Side-chain requirements for a minibinder against a DUF86 domain-containing protein

The surface covered by the binder is a largely helical patch, with an adjoining loop, on a DUF86 domain-containing protein from the DPANN group. It mixes charged residues with exposed hydrophobic ones. The binder is a 71-residue design of two helices joined by a short loop. All structures here are computed, and each change in binding reflects a model's assessment of the predicted interface rather than a measurement.

Target sequence: MENRVGDKTKEIDSYLEELESFLPESLEAYKKQLDKKAACERYFEKIVEAVVDLAFLIIKKKKLKSPDNDKHAFEILENSNLLSHELSERLQDAKSMRNIIAHEYGEIDDEKVFHAVTEELIPDTKKFLGVVG

Starting design: MKKLSKKEKEKLKEELRRLLRELNKEEWKLYKARVKIEENGGSEEDFEEIIKILEKIEEIYQKIKEVIKKL

The two are predicted to dock like this:
């Protein structure tokens, strides 16, 4: 009845736009801008959490098997042919990285975070929204 | 375009504050529920709880949007 999936999709789009608006142009610039590092880590967490929420909402809407945990949600979508194996694995990796960031604020390797944001999270999230939207 | 009285505007601001407090409460519930399944694995009951929280959060968001439109 209500378009919970659509609303969550719009939320994630907004986070992506915000993140892209302040993302430093290079790893070197990223390393020099402490406030941008904290913001990128925060948005990484926000986006991954919203993506997991979206996966849960899709599972409920399609009456699929209930997930045992956040990563299992992506496997369920993969097993239902809603996600490719590659995208499922990459979203599960994003969840793992989010957990690392949450436990190690400010102490994680800058290059790993910048790479995860620019080369993994942003493109993978956009691909996910394109597949489920 | 209809302008709000001071009393009407203040009533709407009070409702917005109530909704924001309710939203924060639900977001805290979601955080705790998410931590629980991450640490211990989730059951079907845990999944249904998370879904209820997500649906409630969206309901509160829609109410907030309606209040903001009136301000």
């Amino acid at each position: 009845m209500e378009n919970r999936v659509g609303d969550k999709t719009k939320e994630i789009d907004s986070y992506l736009e915000e993140l892209e608006s302040f993302l430093p142009e290079s790893l070197e610039a990223y390393k020099k801008q402490l406030d941008k590092k904290a913001a990128c880590e925060r948005y990484f967490e926000k986006i991954v959490e919203a993506v997991v929420d979206l996966a849960f909402l899709i599972i409920k809407k399609k009456k699929l098997k209930s997930p045992d945990n956040d990563k299992h949600a992506f496997e369920i979508l993969e097993n239902s042919n809603l996600l490719s194996h590659e995208l499922s694995e990459r979203l599960q990796d994003a969840k793992s990285m989010r957990n690392i960031i949450a436990h190690e604020y400010g102490e994680i390797d800058d290059e790993k975070v910048f790479h995860a944001v620019t080369e993994e999270l942003i493109p993978d999230t956009k691909k996910f929204l394109g597949v489920v939207g | 375009m209809k302008k709000l009285s001071k009393k009407e505007k203040e009533k709407l601001k009070e409702e917005l504050r109530r909704l924001l407090r309710e939203l924060n409460k639900e977001e805290w519930k979601l955080y705790k529920a998410r931590v629980k399944i991450e640490e211990n694995g989730g059951s079907e009951e845990d999944f249904e709880e998370i879904i209820k929280i997500l649906e409630k959060i969206e309901e509160i968001y829609q109410k907030i949007k309606e209040v903001i439109k009136k301000l």

Each mutant is built on the current lead, initially the starting design, and compared with it. Substitutions always refer to the binder.

If E38→T and E44→Y are introduced, the predicted verdict for binding is impairment. In the lead, E38 on the first helix only grazes target K95, and E44 on the second only grazes target S66. The mutant cannot be placed reliably on the target, a result such faint contacts do not explain, and both substitutions are dropped.

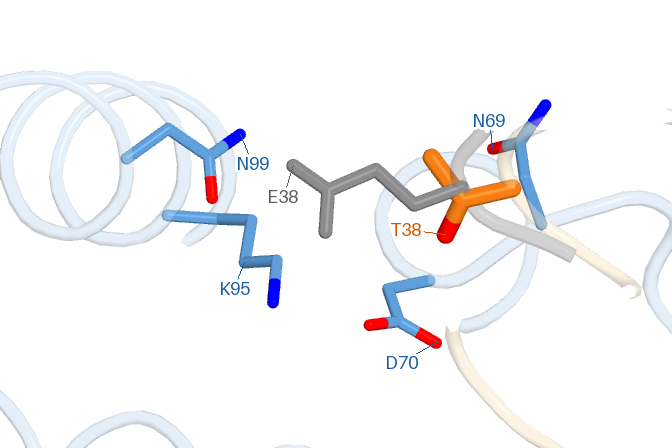
E38→T near target N69, D70, K95 and N99, with the old side chain gray, the new one orange and target residues blue. In every panel, a dashed line is a polar contact in that particular model; a bond that most other predictions lack is treated as absent in the text.

With N24→D engineered into the binder, the target is expected to find it a looser partner. N24, on the first helix, has no persistent contact with the target, yet adding a negative charge here leaves the binding mode uncertain. The contacts offer no reason, and N24 stays.

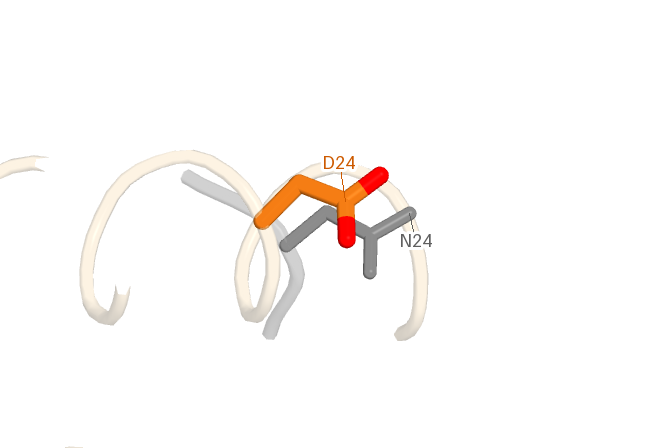
N24→D, with no target residue close enough to draw.

The pair L54→A and E58→D is predicted to be affinity-reducing. On the second helix, L54 rests against target D53 and L57, while E58 lies against target R4 and D7, close to the like charge of the latter. The mutant has no dependable placement. Shortening both side chains may leave this stretch underfilled, although their effects cannot be separated.

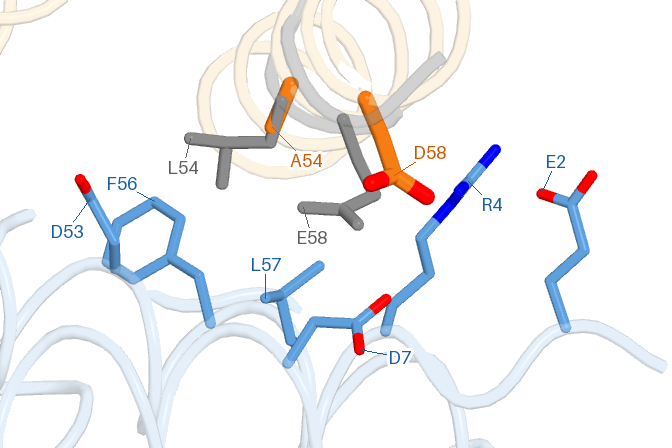
L54→A and E58→D, overlaid on the lead's pose, near target R4, D7, D53 and L57.

Next to the current lead, the L54→K mutant is modelled to bind worse. The leucine's contacts with target D53 and L57 give way to an unresolved complex. Lysine could in principle pair with the aspartate, so the result suggests that hydrophobic packing matters more here. The leucine is kept.

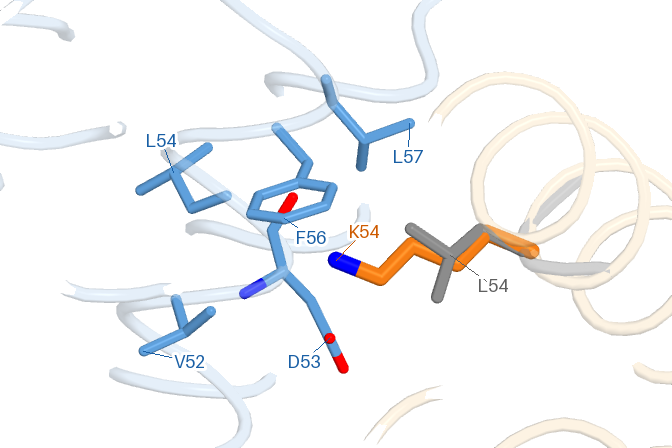
L54→K, overlaid on the lead's pose, near target D53, F56 and L57.

If E48→D and I50→V were made, predicted binding would be essentially untouched. Both shorten second-helix side chains, but D48 keeps the salt bridge to target K60 and V50 still meets target F56. Elsewhere, binder R34 gains contact with target V52 and binder E58 pairs with target K8, while contacts with target L57, D68 and N69 are lost. These shifts appear to balance, and the lead is unchanged.

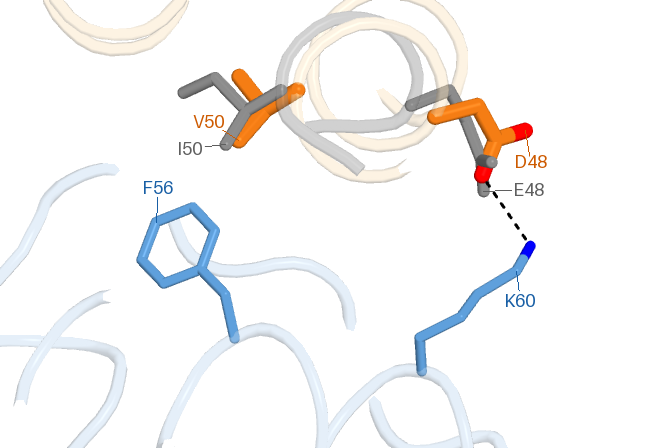
E48→D and I50→V with target F56 and K60.

For Q62→M, the computed verdict is no appreciable change. Q62, on the second helix, only brushes target D7, whereas methionine settles against target M1. This hydrophobic contact at the very end of the target chain seems to add little and is not adopted.

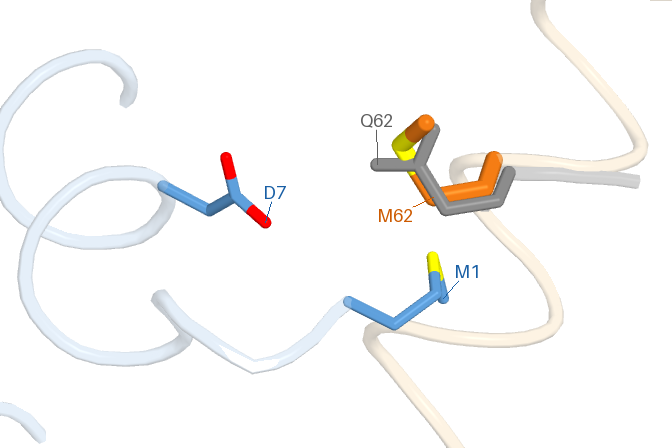
Q62→M with target M1 and D7.

A binder carrying R34→L and E58→L is predicted to be a looser partner. R34, on the first helix, forms a salt bridge with target D53 that leucine cannot make, and E58 lies against target R4 and D7. The model finds no convincing arrangement for the mutant. The missing salt bridge is a plausible cause, but this pair alone cannot establish it.

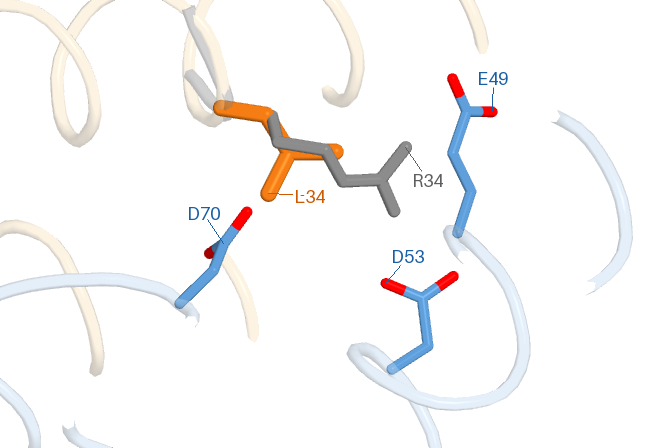
R34→L, overlaid on the lead's pose, near target E49, D53 and D70.

Together, E44→Q and Y61→Q are predicted to be strongly affinity-enhancing. At the beginning of the second helix, Q44 turns a glancing contact with target S66 into a hydrogen bond, perhaps because an amide can donate as well as accept. Further along, Q61 just reaches target E11, where tyrosine had no stable partner. Binder E58 also gains a salt bridge to target R4. Neither substitution can be credited alone, and both pass into the new lead.

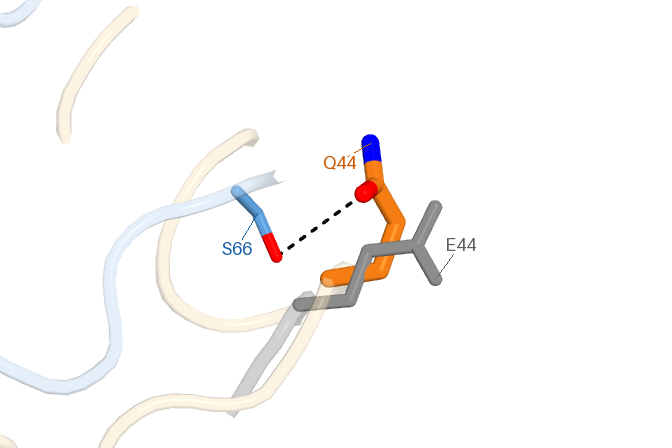
E44→Q with target S66.

Against this lead, the mutant with R34→K and K63→P is expected to bind far worse. R34 now bridges target D53 and D70, while K63 makes no lasting target contact. No reliable complex emerges. Lysine preserves the charge at position 34, whereas proline removes a backbone hydrogen-bond donor within the second helix, so a disrupted helix is the likelier explanation.

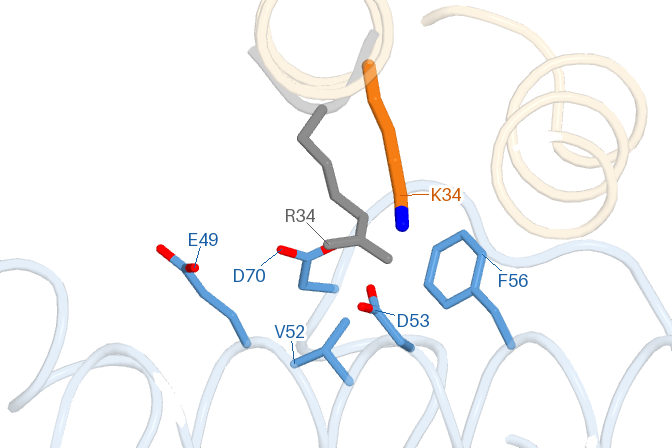
R34→K, overlaid on the lead's pose, near target D53, F56 and D70.

If F47→V and E58→N were made, binding would be severely compromised, according to the prediction. F47, on the second helix, nestles among target F56, I59, K60, S66 and P67, a space valine is probably too small to fill. Asparagine at position 58 also gives up the charge that pairs with target R4. The mutant's position is left undetermined, and either loss could contribute.

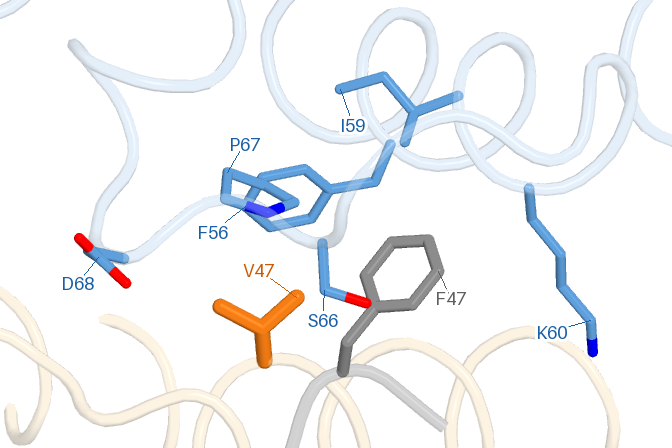
F47→V with target F56, I59, K60, S66 and P67.

Introducing E38→R and Q62→R brings a predicted verdict of severe impairment. In this lead, E38 hydrogen-bonds to the backbone of target D70 despite their like charges, and Q62 merely skims target D7. Arginine might seem suited to both acidic neighbours, yet the mutant finds no settled orientation. Losing the backbone bond, or bringing positive charge near target K95, may be responsible.

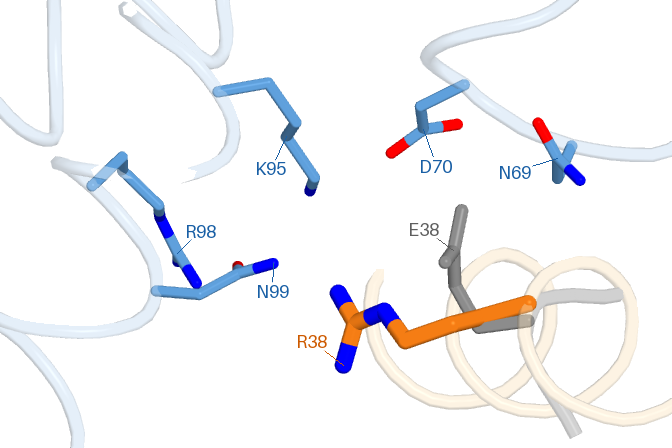
E38→R, overlaid on the lead's pose, near target D70, K95 and R98.

With R34→Q and S43→N, the target is predicted to find the binder a much looser partner. Neutral glutamine cannot reproduce the salt bridges from R34 to target D53 and D70, and S43, in the binder's loop, has only a marginal contact with target S66. The complex is again poorly defined. This fits a need for positive charge at position 34, though the loop substitution may also matter.

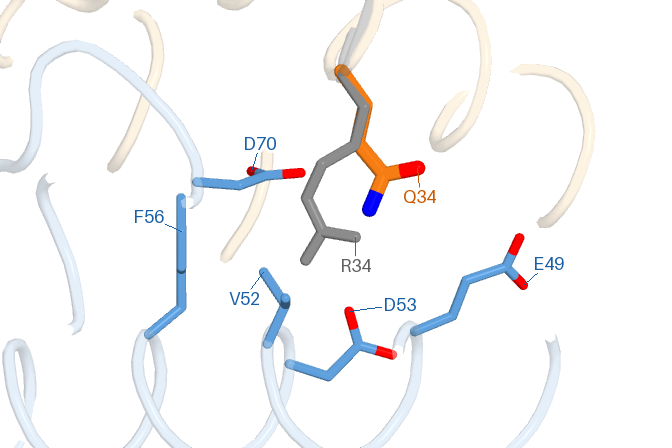
R34→Q, overlaid on the lead's pose, near target D53, F56 and D70.

The combination of E39→A and I68→K is computed to be affinity-enhancing. Position 39 on the first helix and position 68 on the second make no sustained target contact before or after, so the interface does not explain the gain. Alanine's preference for helices, or the more positive net charge, could act indirectly. Both substitutions are carried forward.

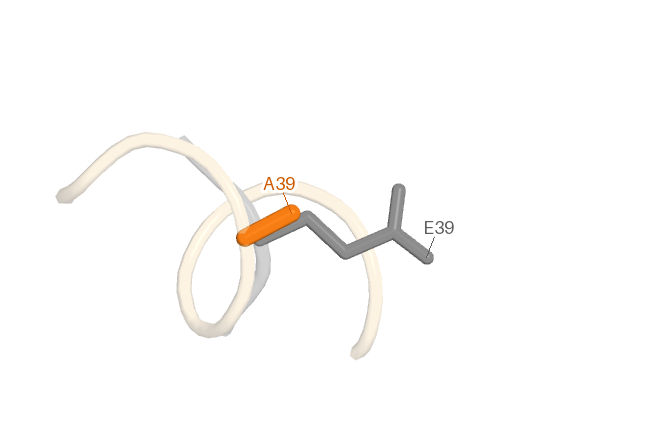
E39→A, with no target residue close enough to draw.

Relative to the current lead, the mutant with E38→L and F47→Y is modelled to bind far worse. Leucine cannot accept the hydrogen bond that E38 takes from the backbone of target D70. Tyrosine adds a hydroxyl to the ring enclosed by target F56, I59, K60, S66 and P67, where it may lack room or a polar partner. With no trustworthy model of the complex, both explanations remain open.

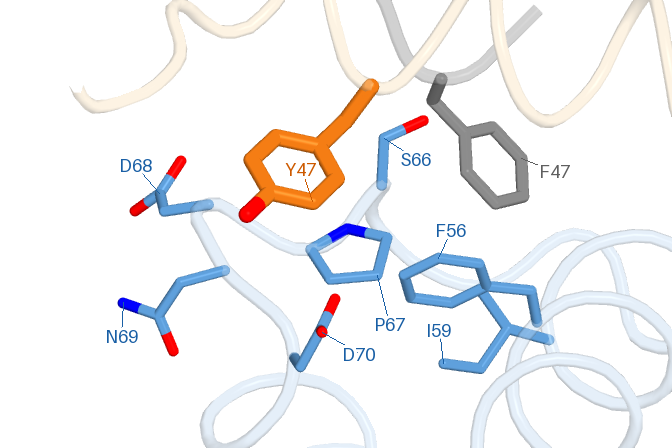
F47→Y with target F56, I59, S66 and P67.

If E58→L were made alone, binding would be improved in the prediction. The glutamate in this lead touches target R4 but sits near the negative charge of target D7. Leucine lies against target R4, D7 and K8, presumably removing the repulsion while covering the nonpolar parts of those side chains. Binder R34 also gains contact with target V52. This becomes the lead, and it points to R34→L as the likely liability when the two were combined.

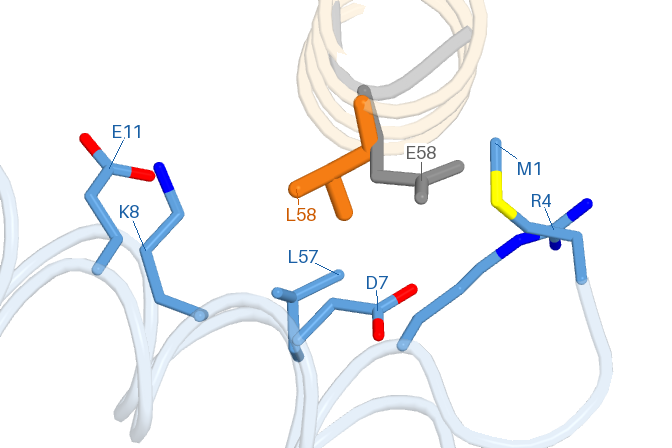
E58→L with target R4, D7, K8 and E11.

For R34→E with L54→V, the predicted verdict is severe impairment. Arginine's salt bridges to target D53 and D70 and its contact with target V52 disappear, and glutamate instead faces the like charge of D53. V54 retains the leucine's contacts with target D53 and L57, so charge reversal is the more probable cause. The lead stands.

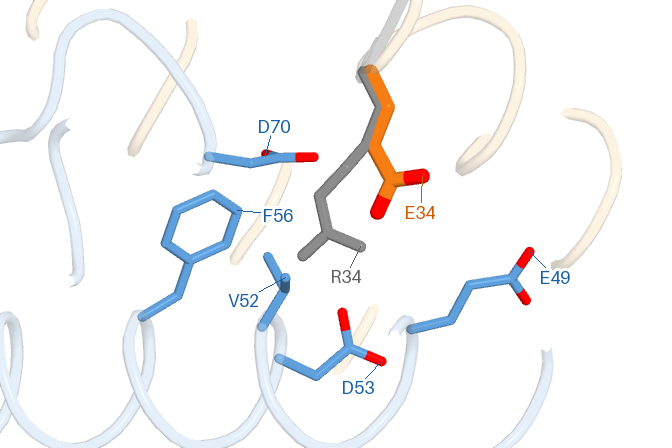
R34→E with target V52, D53 and D70.

Given L58→W and E59→K, the binder is expected to remain an equally good partner. Tryptophan still lies against target R4 and D7 and adds a hydrogen bond to D7, but loses contact with target K8. Its neighbour on the second helix, position 59, has no regular target contact as either residue. The exchange seems even, and neither substitution is kept.

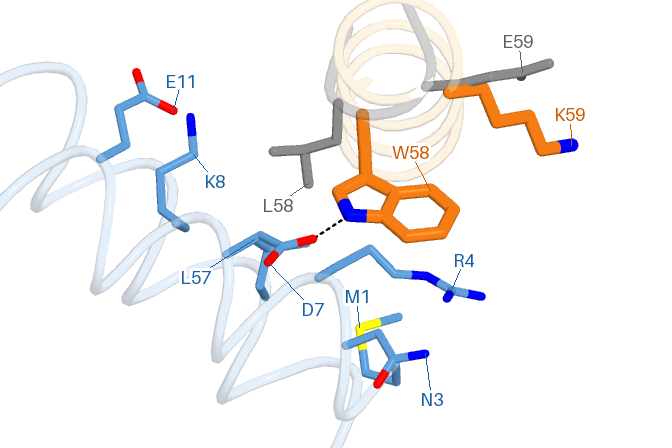
L58→W and E59→K with target R4, D7 and K8.

Made together, R34→K and I37→L are predicted to be affinity-enhancing. Lysine preserves the salt bridges to target D53 and D70 and lies closely against D70, though it leaves target V52. One turn along the first helix, L37 keeps contact with target F56 and trades target N69 for D68. Binder E38 moves to target N69, giving up both its backbone bond and its charge conflict with D70. The backbone of binder G42 switches its hydrogen bond from target D68 to S66, and binder E48 nestles against target K60. The pair joins the lead with the credit undivided, and lysine's acceptance here further implicates the proline that accompanied it earlier.

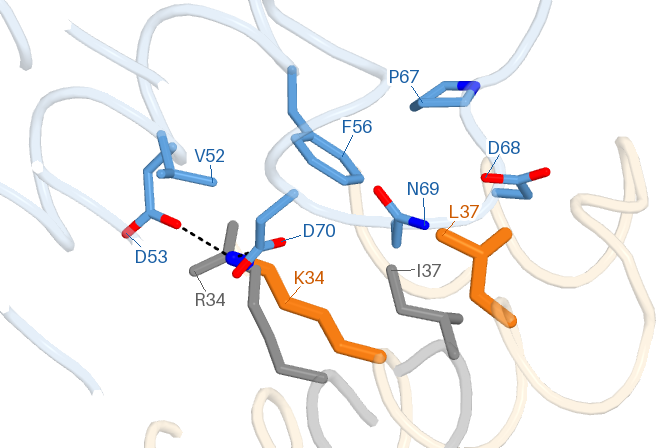
R34→K and I37→L with target D53, F56, D68 and D70.

Beside the current lead, the mutant with Q44→N and E48→Y is predicted to bind about equally well. N44 hydrogen-bonds to target S66, which Q44 by now only grazes, but Y48 replaces the salt bridge to target K60 with a slight touch. The bond from binder G42 to target S66 is lost, as is a salt bridge that binder E59 makes to target R4 in this lead. The gain may offset the losses, and neither substitution is retained.

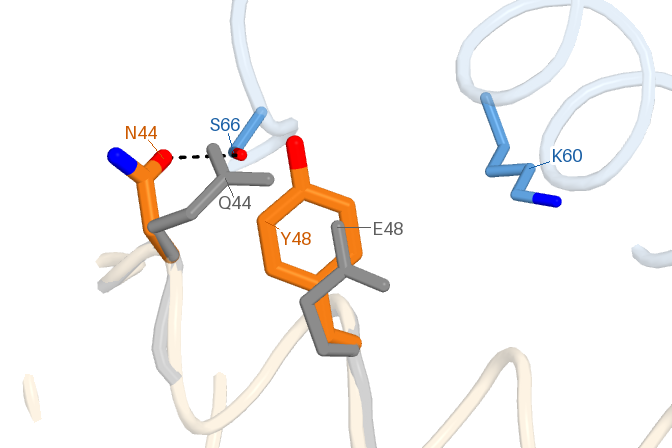
Q44→N and E48→Y with target K60 and S66.

The best design overall carries R34→K, I37→L, E39→A, E44→Q, E58→L, Y61→Q and I68→K. It has a confidently modelled interface and is predicted to bind far better than the starting design.

Final design: MKKLSKKEKEKLKEELRRLLRELNKEEWKLYKAKVKLEANGGSQEDFEEIIKILEKILEIQQKIKEVKKKL

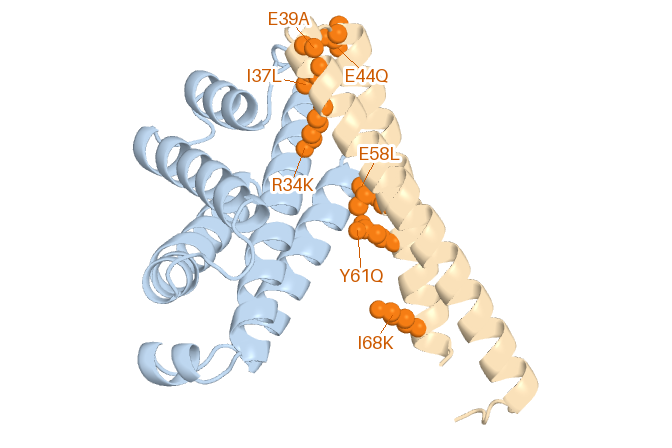
The whole final complex, with the target pale blue, the binder pale orange and side chains that differ from the start as orange spheres.

The predictions favor a hydrophobic centre, with binder L37, F47, I50 and I51 gathered around target F56 and binder L54 against target D53 and L57. Phenylalanine is the safest choice at position 47, although its replacements were tested only in pairs, and valine appears tolerable at position 50. Position 34 calls for lysine or arginine facing target D53 and D70. At position 58, beside target R4, D7 and K8, leucine is preferred to glutamate, and tryptophan appears acceptable. Polar residues complete the rim: binder E48 pairs with target K60, binder E59 with target R4, and binder Q61 with target E11, while an amide at position 44 suits target S66. The predictions argue against neutral or acidic residues at position 34, lysine at 54, aspartate at 24 and probably proline within the second helix. They also favor leaving E38 in place, since every mutant that replaces it fares worse, though always with a second substitution present.